Target, a DUF559 domain-containing protein from Sphingomonadaceae: MPTIRPTNPHARTLRREATDAERALWARVRNRQVDGHKIRFQATLGPYVVDFLCAGKGLAIELDGSQHGEEADRTRTAWLEGQGYRVVRFSNVDVLQNLDGVLEAIRHQLAALPDVHDSPSPNPLPQAGEGF

Starting nanobody, numbered sequentially along its chain: EVQLVESGGGLVQPGRSLTLSCAASGFTFSIDYMTWYRQAPGKQRELVAFIGGGRIYYADSVKGRFTISRDNAKNSIYLQMNSLRPEDTALYYCAALELRGRVYISIYFYWGQGTQVTVSS

Co-folded model of the target and the binder:
Amino acid sequence: MPTIRPTNPHARTLRREATDAERALWARVRNRQVDGHKIRFQATLGPYVVDFLCAGKGLAIELDGSQHGEEADRTRTAWLEGQGYRVVRFSNVDVLQNLDGVLEAIRHQLAALPDVHDSPSPNPLPQAGEGF
Amino acid sequence: EVQLVESGGGLVQPGRSLTLSCAASGFTFSIDYMTWYRQAPGKQRELVAFIGGGRIYYADSVKGRFTISRDNAKNSIYLQMNSLRPEDTALYYCAALELRGRVYISIYFYWGQGTQVTVSS
Repeated sequence: MPTIRPTNPHARTLRREATDAERALWARVRNRQVDGHKIRFQATLGPYVVDFLCAGKGLAIELDGSQHGEEADRTRTAWLEGQGYRVVRFSNVDVLQNLDGVLEAIRHQLAALPDVHDSPSPNPLPQAGEGF
Repeated sequence: EVQLVESGGGLVQPGRSLTLSCAASGFTFSIDYMTWYRQAPGKQRELVAFIGGGRIYYADSVKGRFTISRDNAKNSIYLQMNSLRPEDTALYYCAALELRGRVYISIYFYWGQGTQVTVSS
């Protein structure tokens, strides 16, 4: 799809900074670079597309500029949390100016979250009293 | 005004033990994670262990040899390092991570100056 060029130079600058932040973070999280976790770019969850998703840990990562409305983000976050996801949002400024800090925050979140095991696997763990 | 003060580093022989301490002060909010990092010359900073989020984490390279503990009353963490190896030689940093906000999470990292651990015969 062709890109629609903005007529407002300020809006074009802010969009370029958002794209730069997404690229910078993706370059560091793709290919299982963060402790072996699979992180997907622009993943669909229900009615939303999240910027980055680690499905195995239930972590949604959002990048945000200073222009976005907090109320819409609050509704989106409430829905995602209601589905069991942990949502963290980083400013584009933090990503561009403190990428190592953002990566360490992501690493801590992933390590602290339990693995998502909502459905049976080929070898499910046995449970006491399961009527074997 | 947030301060992290590491202590306990030194020169030790392989196989020996050290205990590192880190005291945190000046916080007005609860600390989500307290963490030990290390950095050897010419290498990237490596997360060694953390405590927080209801979990304790160890890097694979130190599991079974290092133990992290926390004294909430003193806002302090400790790293007991047993069976030290030359590859454990590094500058060890204490860090504290606060995550503030519900919809927009602001990240606040606080770092100490580091304490040197040298494992050499």

None of these binders has been made or assayed; all structures and binding effects are predictions.

## Step 1: L99I

Q: What does L99I do in the binder's CDR3?

A: It is predicted to be deleterious. Leu99 only grazes target Gln109, yet with isoleucine the binder cannot be placed reliably. So slight a contact does not explain the result, and the starting design remains the current lead.

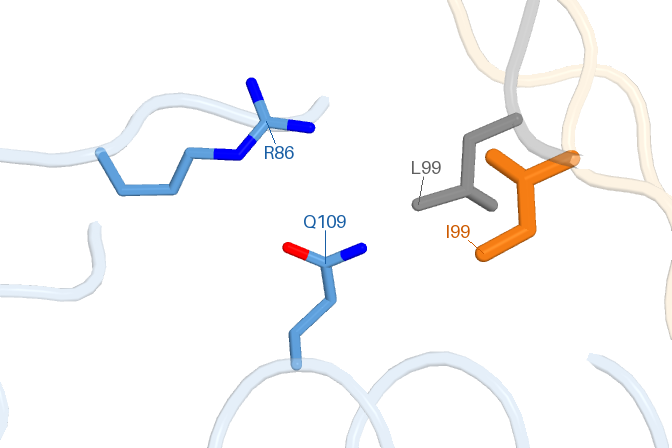
L99I near target Arg86 and Gln109, with the old side chain gray, the new one orange and target residues blue. The close-ups each come from a single predicted structure, whose polar contacts are dashed; only those that persist from model to model count as bonds in the text.

## Step 2: G53K/Y57I

Q: How does the CDR2 pair G53K/Y57I fare?

A: The pair is predicted to be deleterious. Gly53 has no stable contact, while Tyr57 rests on target Ala111. The mutant has no dependable binding mode. Losing either glycine's flexibility or tyrosine's flat ring could be responsible.

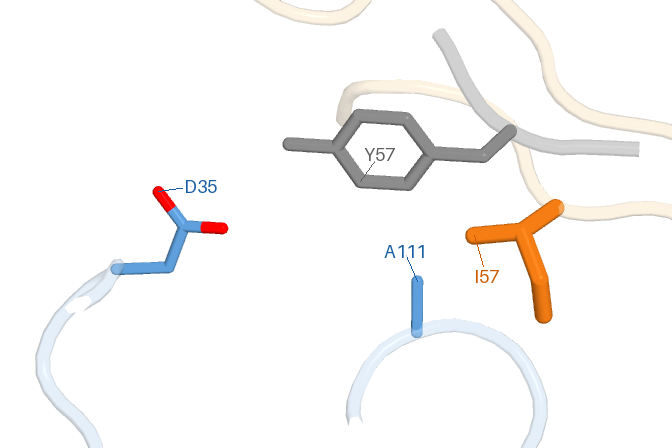
Y57I near target Asp35 and Ala111.

## Step 3: F50L

Q: What follows from F50L in CDR2?

A: A deleterious effect is predicted. Phe50 lies against target His108, and the leucine variant's placement is uncertain. Both side chains are hydrophobic, so the ring's size or shape may be what suits the histidine.

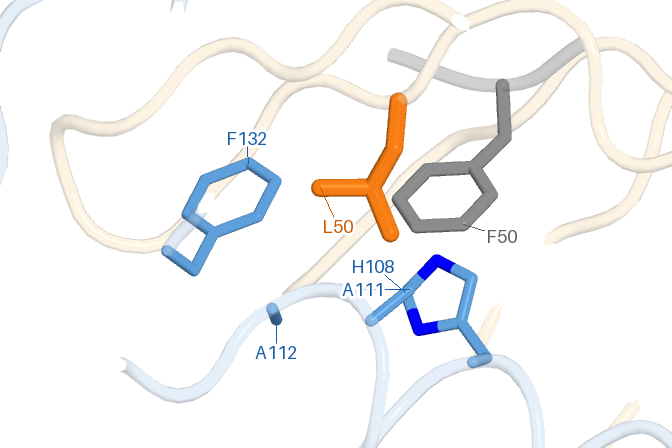
F50L near target His108, Ala111 and Ala112.

## Step 4: Y104W

Q: What is the effect of Y104W in CDR3?

A: It is predicted to be neutral. Tyr104 contacts target Asp64, Glu70, Asp73 and Arg89, hydrogen-bonding to Asp73 and the Gly69 backbone. Tryptophan gives up those bonds and lies against Asp64, Arg89 and Phe90, while binder Ile105 and Ile107 gain contacts. New packing may offset the lost polar interactions. The current lead keeps tyrosine.

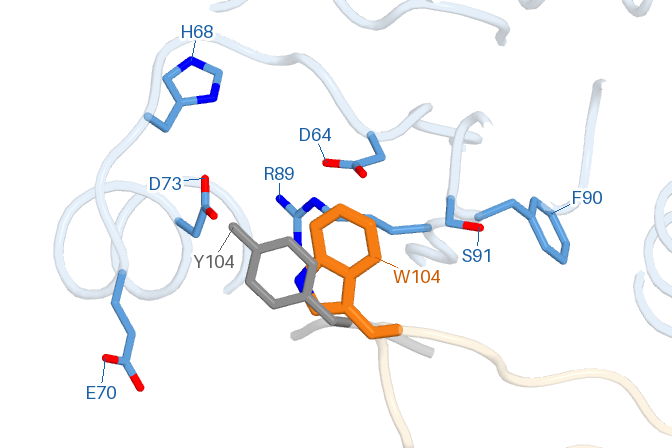
Y104W among target Asp64, Glu70, Asp73, Arg89 and Phe90.

## Step 5: F50I/F109I

Q: What happens with F50I/F109I, spanning CDR2 and CDR3?

A: Together they are predicted to be deleterious. Phe50 meets target His108, and Phe109 covers Gly101, Glu104 and Ala105 on the same target helix. No reliable complex emerges with the isoleucines. They may cover the helix less well than flat rings, though Phe109's own contribution is not isolated.

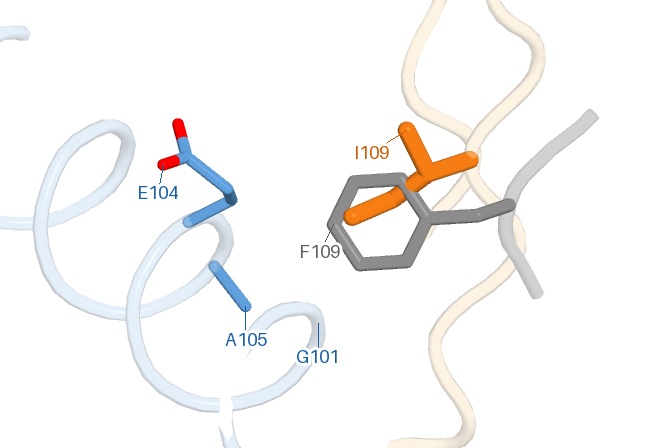
F109I beside target Gly101, Glu104 and Ala105.

## Step 6: I107V

Q: How does the binder respond to I107V in CDR3?

A: The mutation is predicted to be beneficial and enters the current lead. Valine retains isoleucine's contacts with target Phe90, Val102 and Ala105 and adds Gly101. The binder shifts, and the Val107 backbone now hydrogen-bonds to target Asp94 and Asn98. Being one carbon smaller plausibly lets the loop settle closer while still covering this hydrophobic patch.

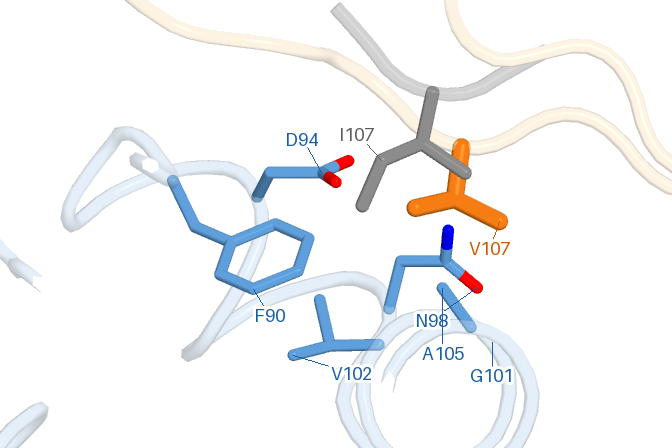
I107V among target Phe90, Asp94, Asn98, Gly101, Val102 and Ala105.

## Step 7: F29D/R55S

Q: What does F29D/R55S do across CDR1 and CDR2?

A: The combination is predicted to be beneficial, and both mutations carry forward. Binder position 29 makes no lasting contact before or after. Ser55 still touches target Ala112, though here without Arg55's hydrogen bond to that backbone. These contacts do not explain the gain, and neither mutation can be credited alone.

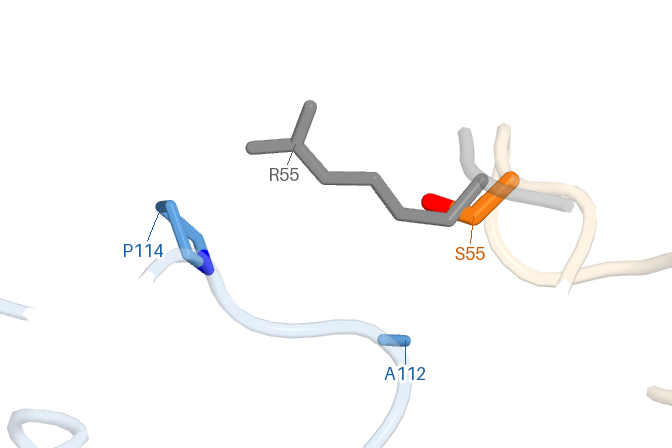
R55S near target Ala112 and Pro114.

## Step 8: V107I

Q: What comes of the reversion V107I in this background?

A: It is predicted to be strongly deleterious. Isoleucine touches the same target residues, Phe90, Gly101, Val102 and Ala105, but the bonds from its backbone to Asp94 and Asn98 disappear. This supports the idea that extra bulk holds the main chain away from its partners.

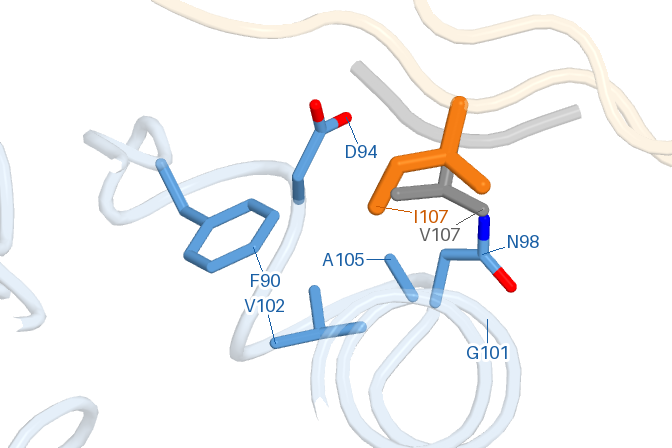
V107I among target Phe90, Asp94, Asn98 and Val102.

## Step 9: Y104H/I105V

Q: How do the CDR3 neighbors Y104H/I105V perform?

A: The prediction is strongly deleterious. Tyr104 in the current lead contacts target Asp64, Arg89 and Phe90 and hydrogen-bonds to Asp73; the smaller histidine keeps only Asp64. Val105 preserves the backbone bond to target Arg89 and the Phe90 contact but loses Val88. Reduced coverage of the target strand may matter, but this step cannot apportion the effect.

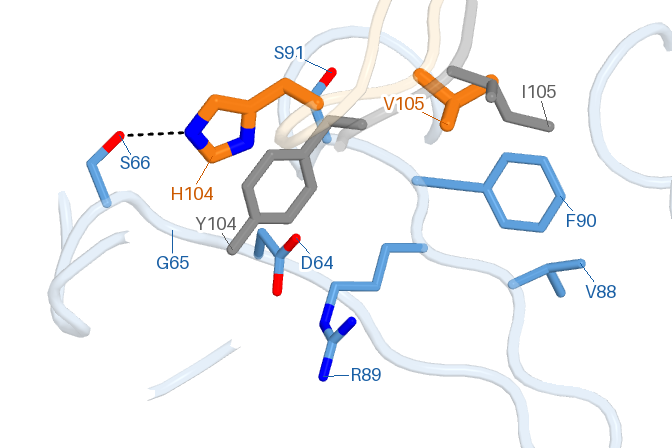
Y104H/I105V beside target Asp64, Val88, Arg89 and Phe90.

## Step 10: S106D

Q: What does S106D bring to CDR3?

A: A strongly deleterious effect is predicted. Ser106 lightly brushes target Ser91 and Asp94, so aspartate puts two negative charges close together. The binder shifts and, despite some new packing, loses hydrogen bonds from Tyr33 to target Gln109 and from Thr35 to target His108. Local repulsion probably disturbs the wider interface.

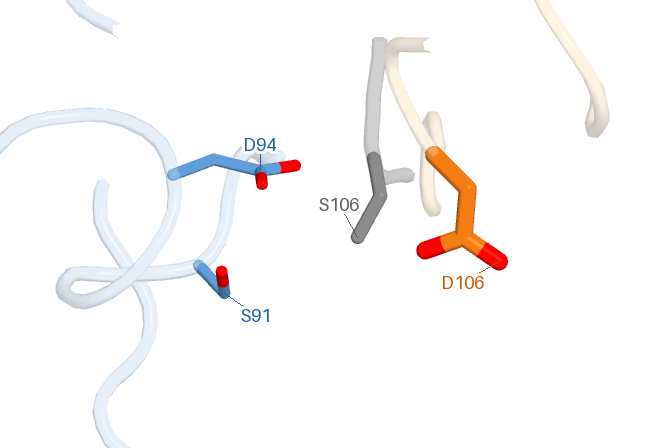
S106D beside target Ser91 and Asp94.

## Step 11: Y33T/I105Y

Q: What results from Y33T/I105Y in CDR1 and CDR3?

A: This pair is predicted to be deleterious. Tyr33 leans on target His108 and hydrogen-bonds to Gln109, whereas threonine scarcely reaches His108. Tyr105 adds a backbone bond to target Ser91 but trades packing on Val88 and Phe90 for Arg89. Either loss might outweigh the new contacts.

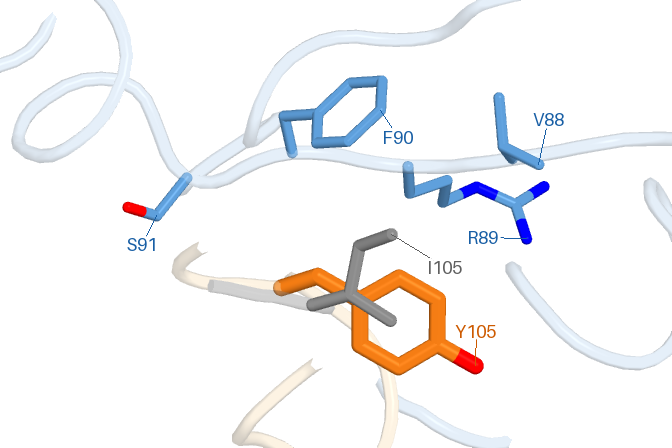
I105Y along target Val88, Arg89, Phe90 and Ser91.

## Step 12: L99H

Q: How does L99H in CDR3 compare with the current lead?

A: It is predicted to be strongly deleterious. Leu99 makes only glancing contact with target Ala105 and Gln109, yet histidine leaves the binding mode unresolved. Since isoleucine does so too, leucine may support the loop's shape, although the contacts cannot establish this.

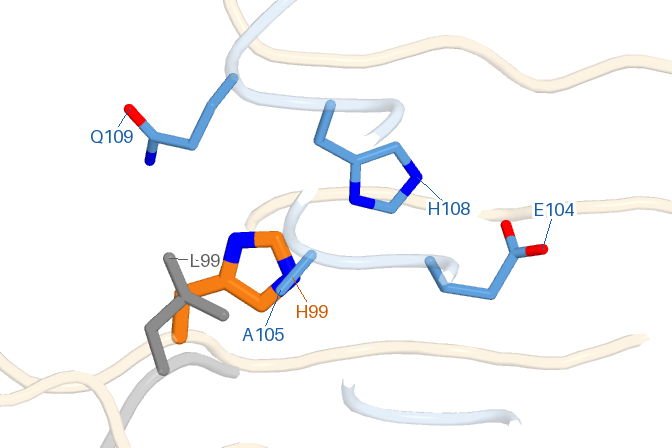
L99H near target Glu104, Ala105, His108 and Gln109.

## Step 13: I105V

Q: What does I105V do by itself?

A: It is predicted to be beneficial and joins the current lead. Valine lets go of target Val88, keeps Phe90, and bonds backbone to backbone with Ser91 as well as Arg89. Binder Arg102 gains a salt bridge with target Glu70, and binder Tyr104 reaches target Leu63 and Ser91, although Tyr33 loses its bond to target Gln109. The smaller side chain may permit closer pairing with the target strand. Step 9's loss thus seems to require His104.

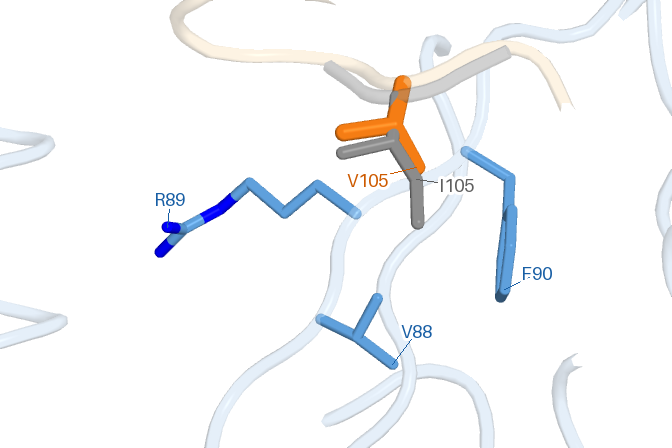
I105V beside target Val88, Arg89 and Phe90.

## Step 14: T35L/Y57V

Q: What is the outcome of T35L/Y57V in CDR1 and CDR2?

A: The double mutation is predicted to be strongly deleterious. Thr35 hydrogen-bonds to target His108, and Tyr57 covers target Ala111. The mutant docks differently, with Leu35 skimming target Gly82 and Val57 against target Pro47 and Trp79. Removing the hydroxyl, the ring or both may undermine the original arrangement.

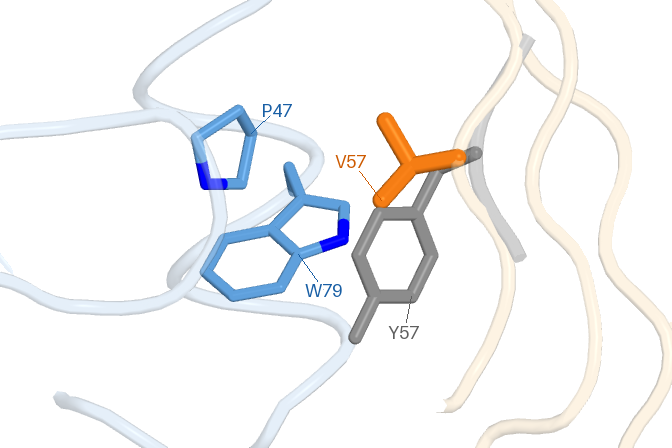
Y57V near target Pro47 and Trp79, with the old binder overlaid on the new pose.

## Step 15: L97W

Q: How does L97W in CDR3 fare?

A: Its predicted effect is strongly deleterious. Tryptophan retains leucine's contacts with target Ala105 and His108 and even hydrogen-bonds to His108. However, binder Ser55 loses the packing and hydrogen bond it now has with target Ala112, and Phe109 leaves target Gly101. The bulky ring may wedge the binder off the helix.

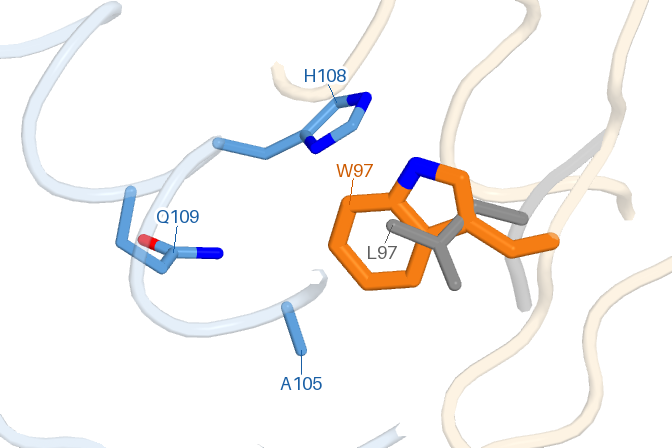
L97W beside target Ala105, His108 and Gln109.

## Step 16: V107H

Q: What happens with V107H in CDR3?

A: It is predicted to be strongly deleterious. Val107 nestles among target Phe90, Gly101, Val102 and Ala105, while the histidine variant finds no convincing placement. A larger, polar ring probably fits poorly in a nonpolar site where even isoleucine is disfavored.

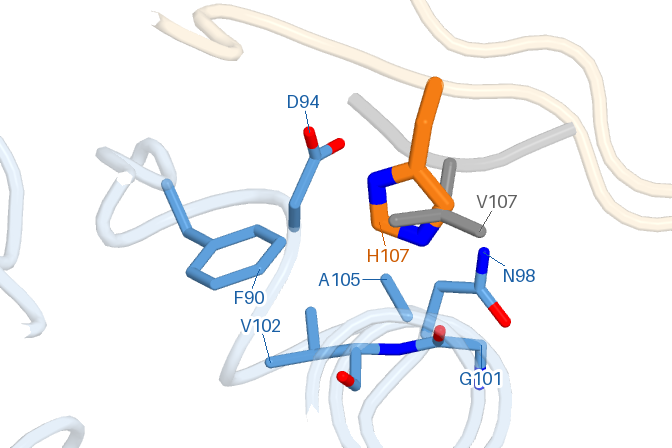
V107H among target Phe90, Gly101, Val102 and Ala105.

## Step 17: S106Y

Q: What follows from S106Y in CDR3?

A: The mutation is predicted to be strongly deleterious. Ser106 now sits against target Asp94, whereas tyrosine finds no steady partner. Binder Tyr104 gains a hydrogen bond to target Asp64, but Phe50 and Ser55 lose hold of target Ala112. Accommodating the ring may strain the fit elsewhere.

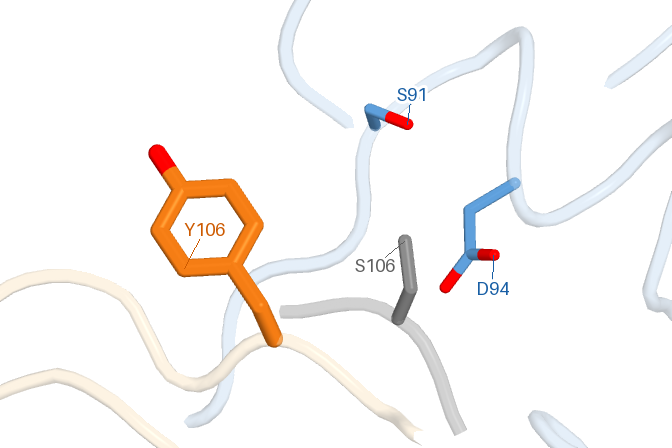
S106Y near target Ser91 and Asp94.

## What the predictions favor

The best design carries F29D/R55S/I105V/I107V and is predicted to be far better than the start: EVQLVESGGGLVQPGRSLTLSCAASGFTDSIDYMTWYRQAPGKQRELVAFIGGGSIYYADSVKGRFTISRDNAKNSIYLQMNSLRPEDTALYYCAALELRGRVYVSVYFYWGQGTQVTVSS

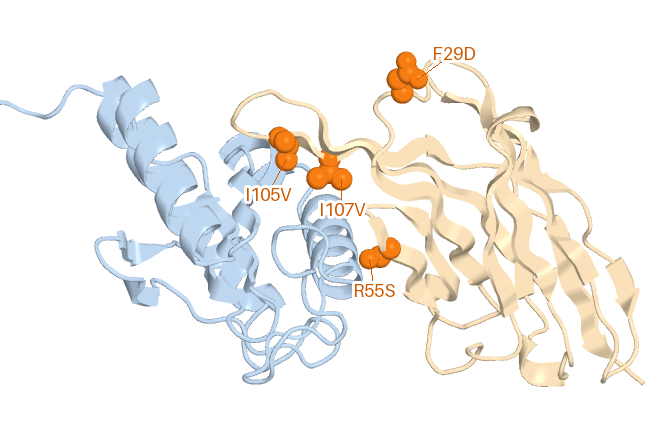
The final complex, with the target pale blue, the binder pale orange and the F29D/R55S/I105V/I107V side chains as orange spheres.

The predictions favor a CDR3 whose backbone can reach the target. In the confidently modelled final interface, binder Val105 pairs with target Arg89 and Ser91, and Val107 covers the patch around target Phe90 while bonding to Asp94 and Asn98. Both positions prefer valine to isoleucine. Alongside them, the models favor a small, uncharged Ser106 and a large aromatic at 104.

Along the target helix from Gly101 to Ala112, they favor keeping binder Phe50 and the medium-sized Leu97, plus Leu99 nearby. Evidence for the rings of Tyr33, Tyr57 and Phe109, the hydroxyl of Thr35, and Asp29 with Ser55 comes only from paired mutations.

They disfavor extra bulk at binder positions 97, 106 and 107, negative charge beside target Asp94, and stripping aromatic rings from the surface that meets the helix.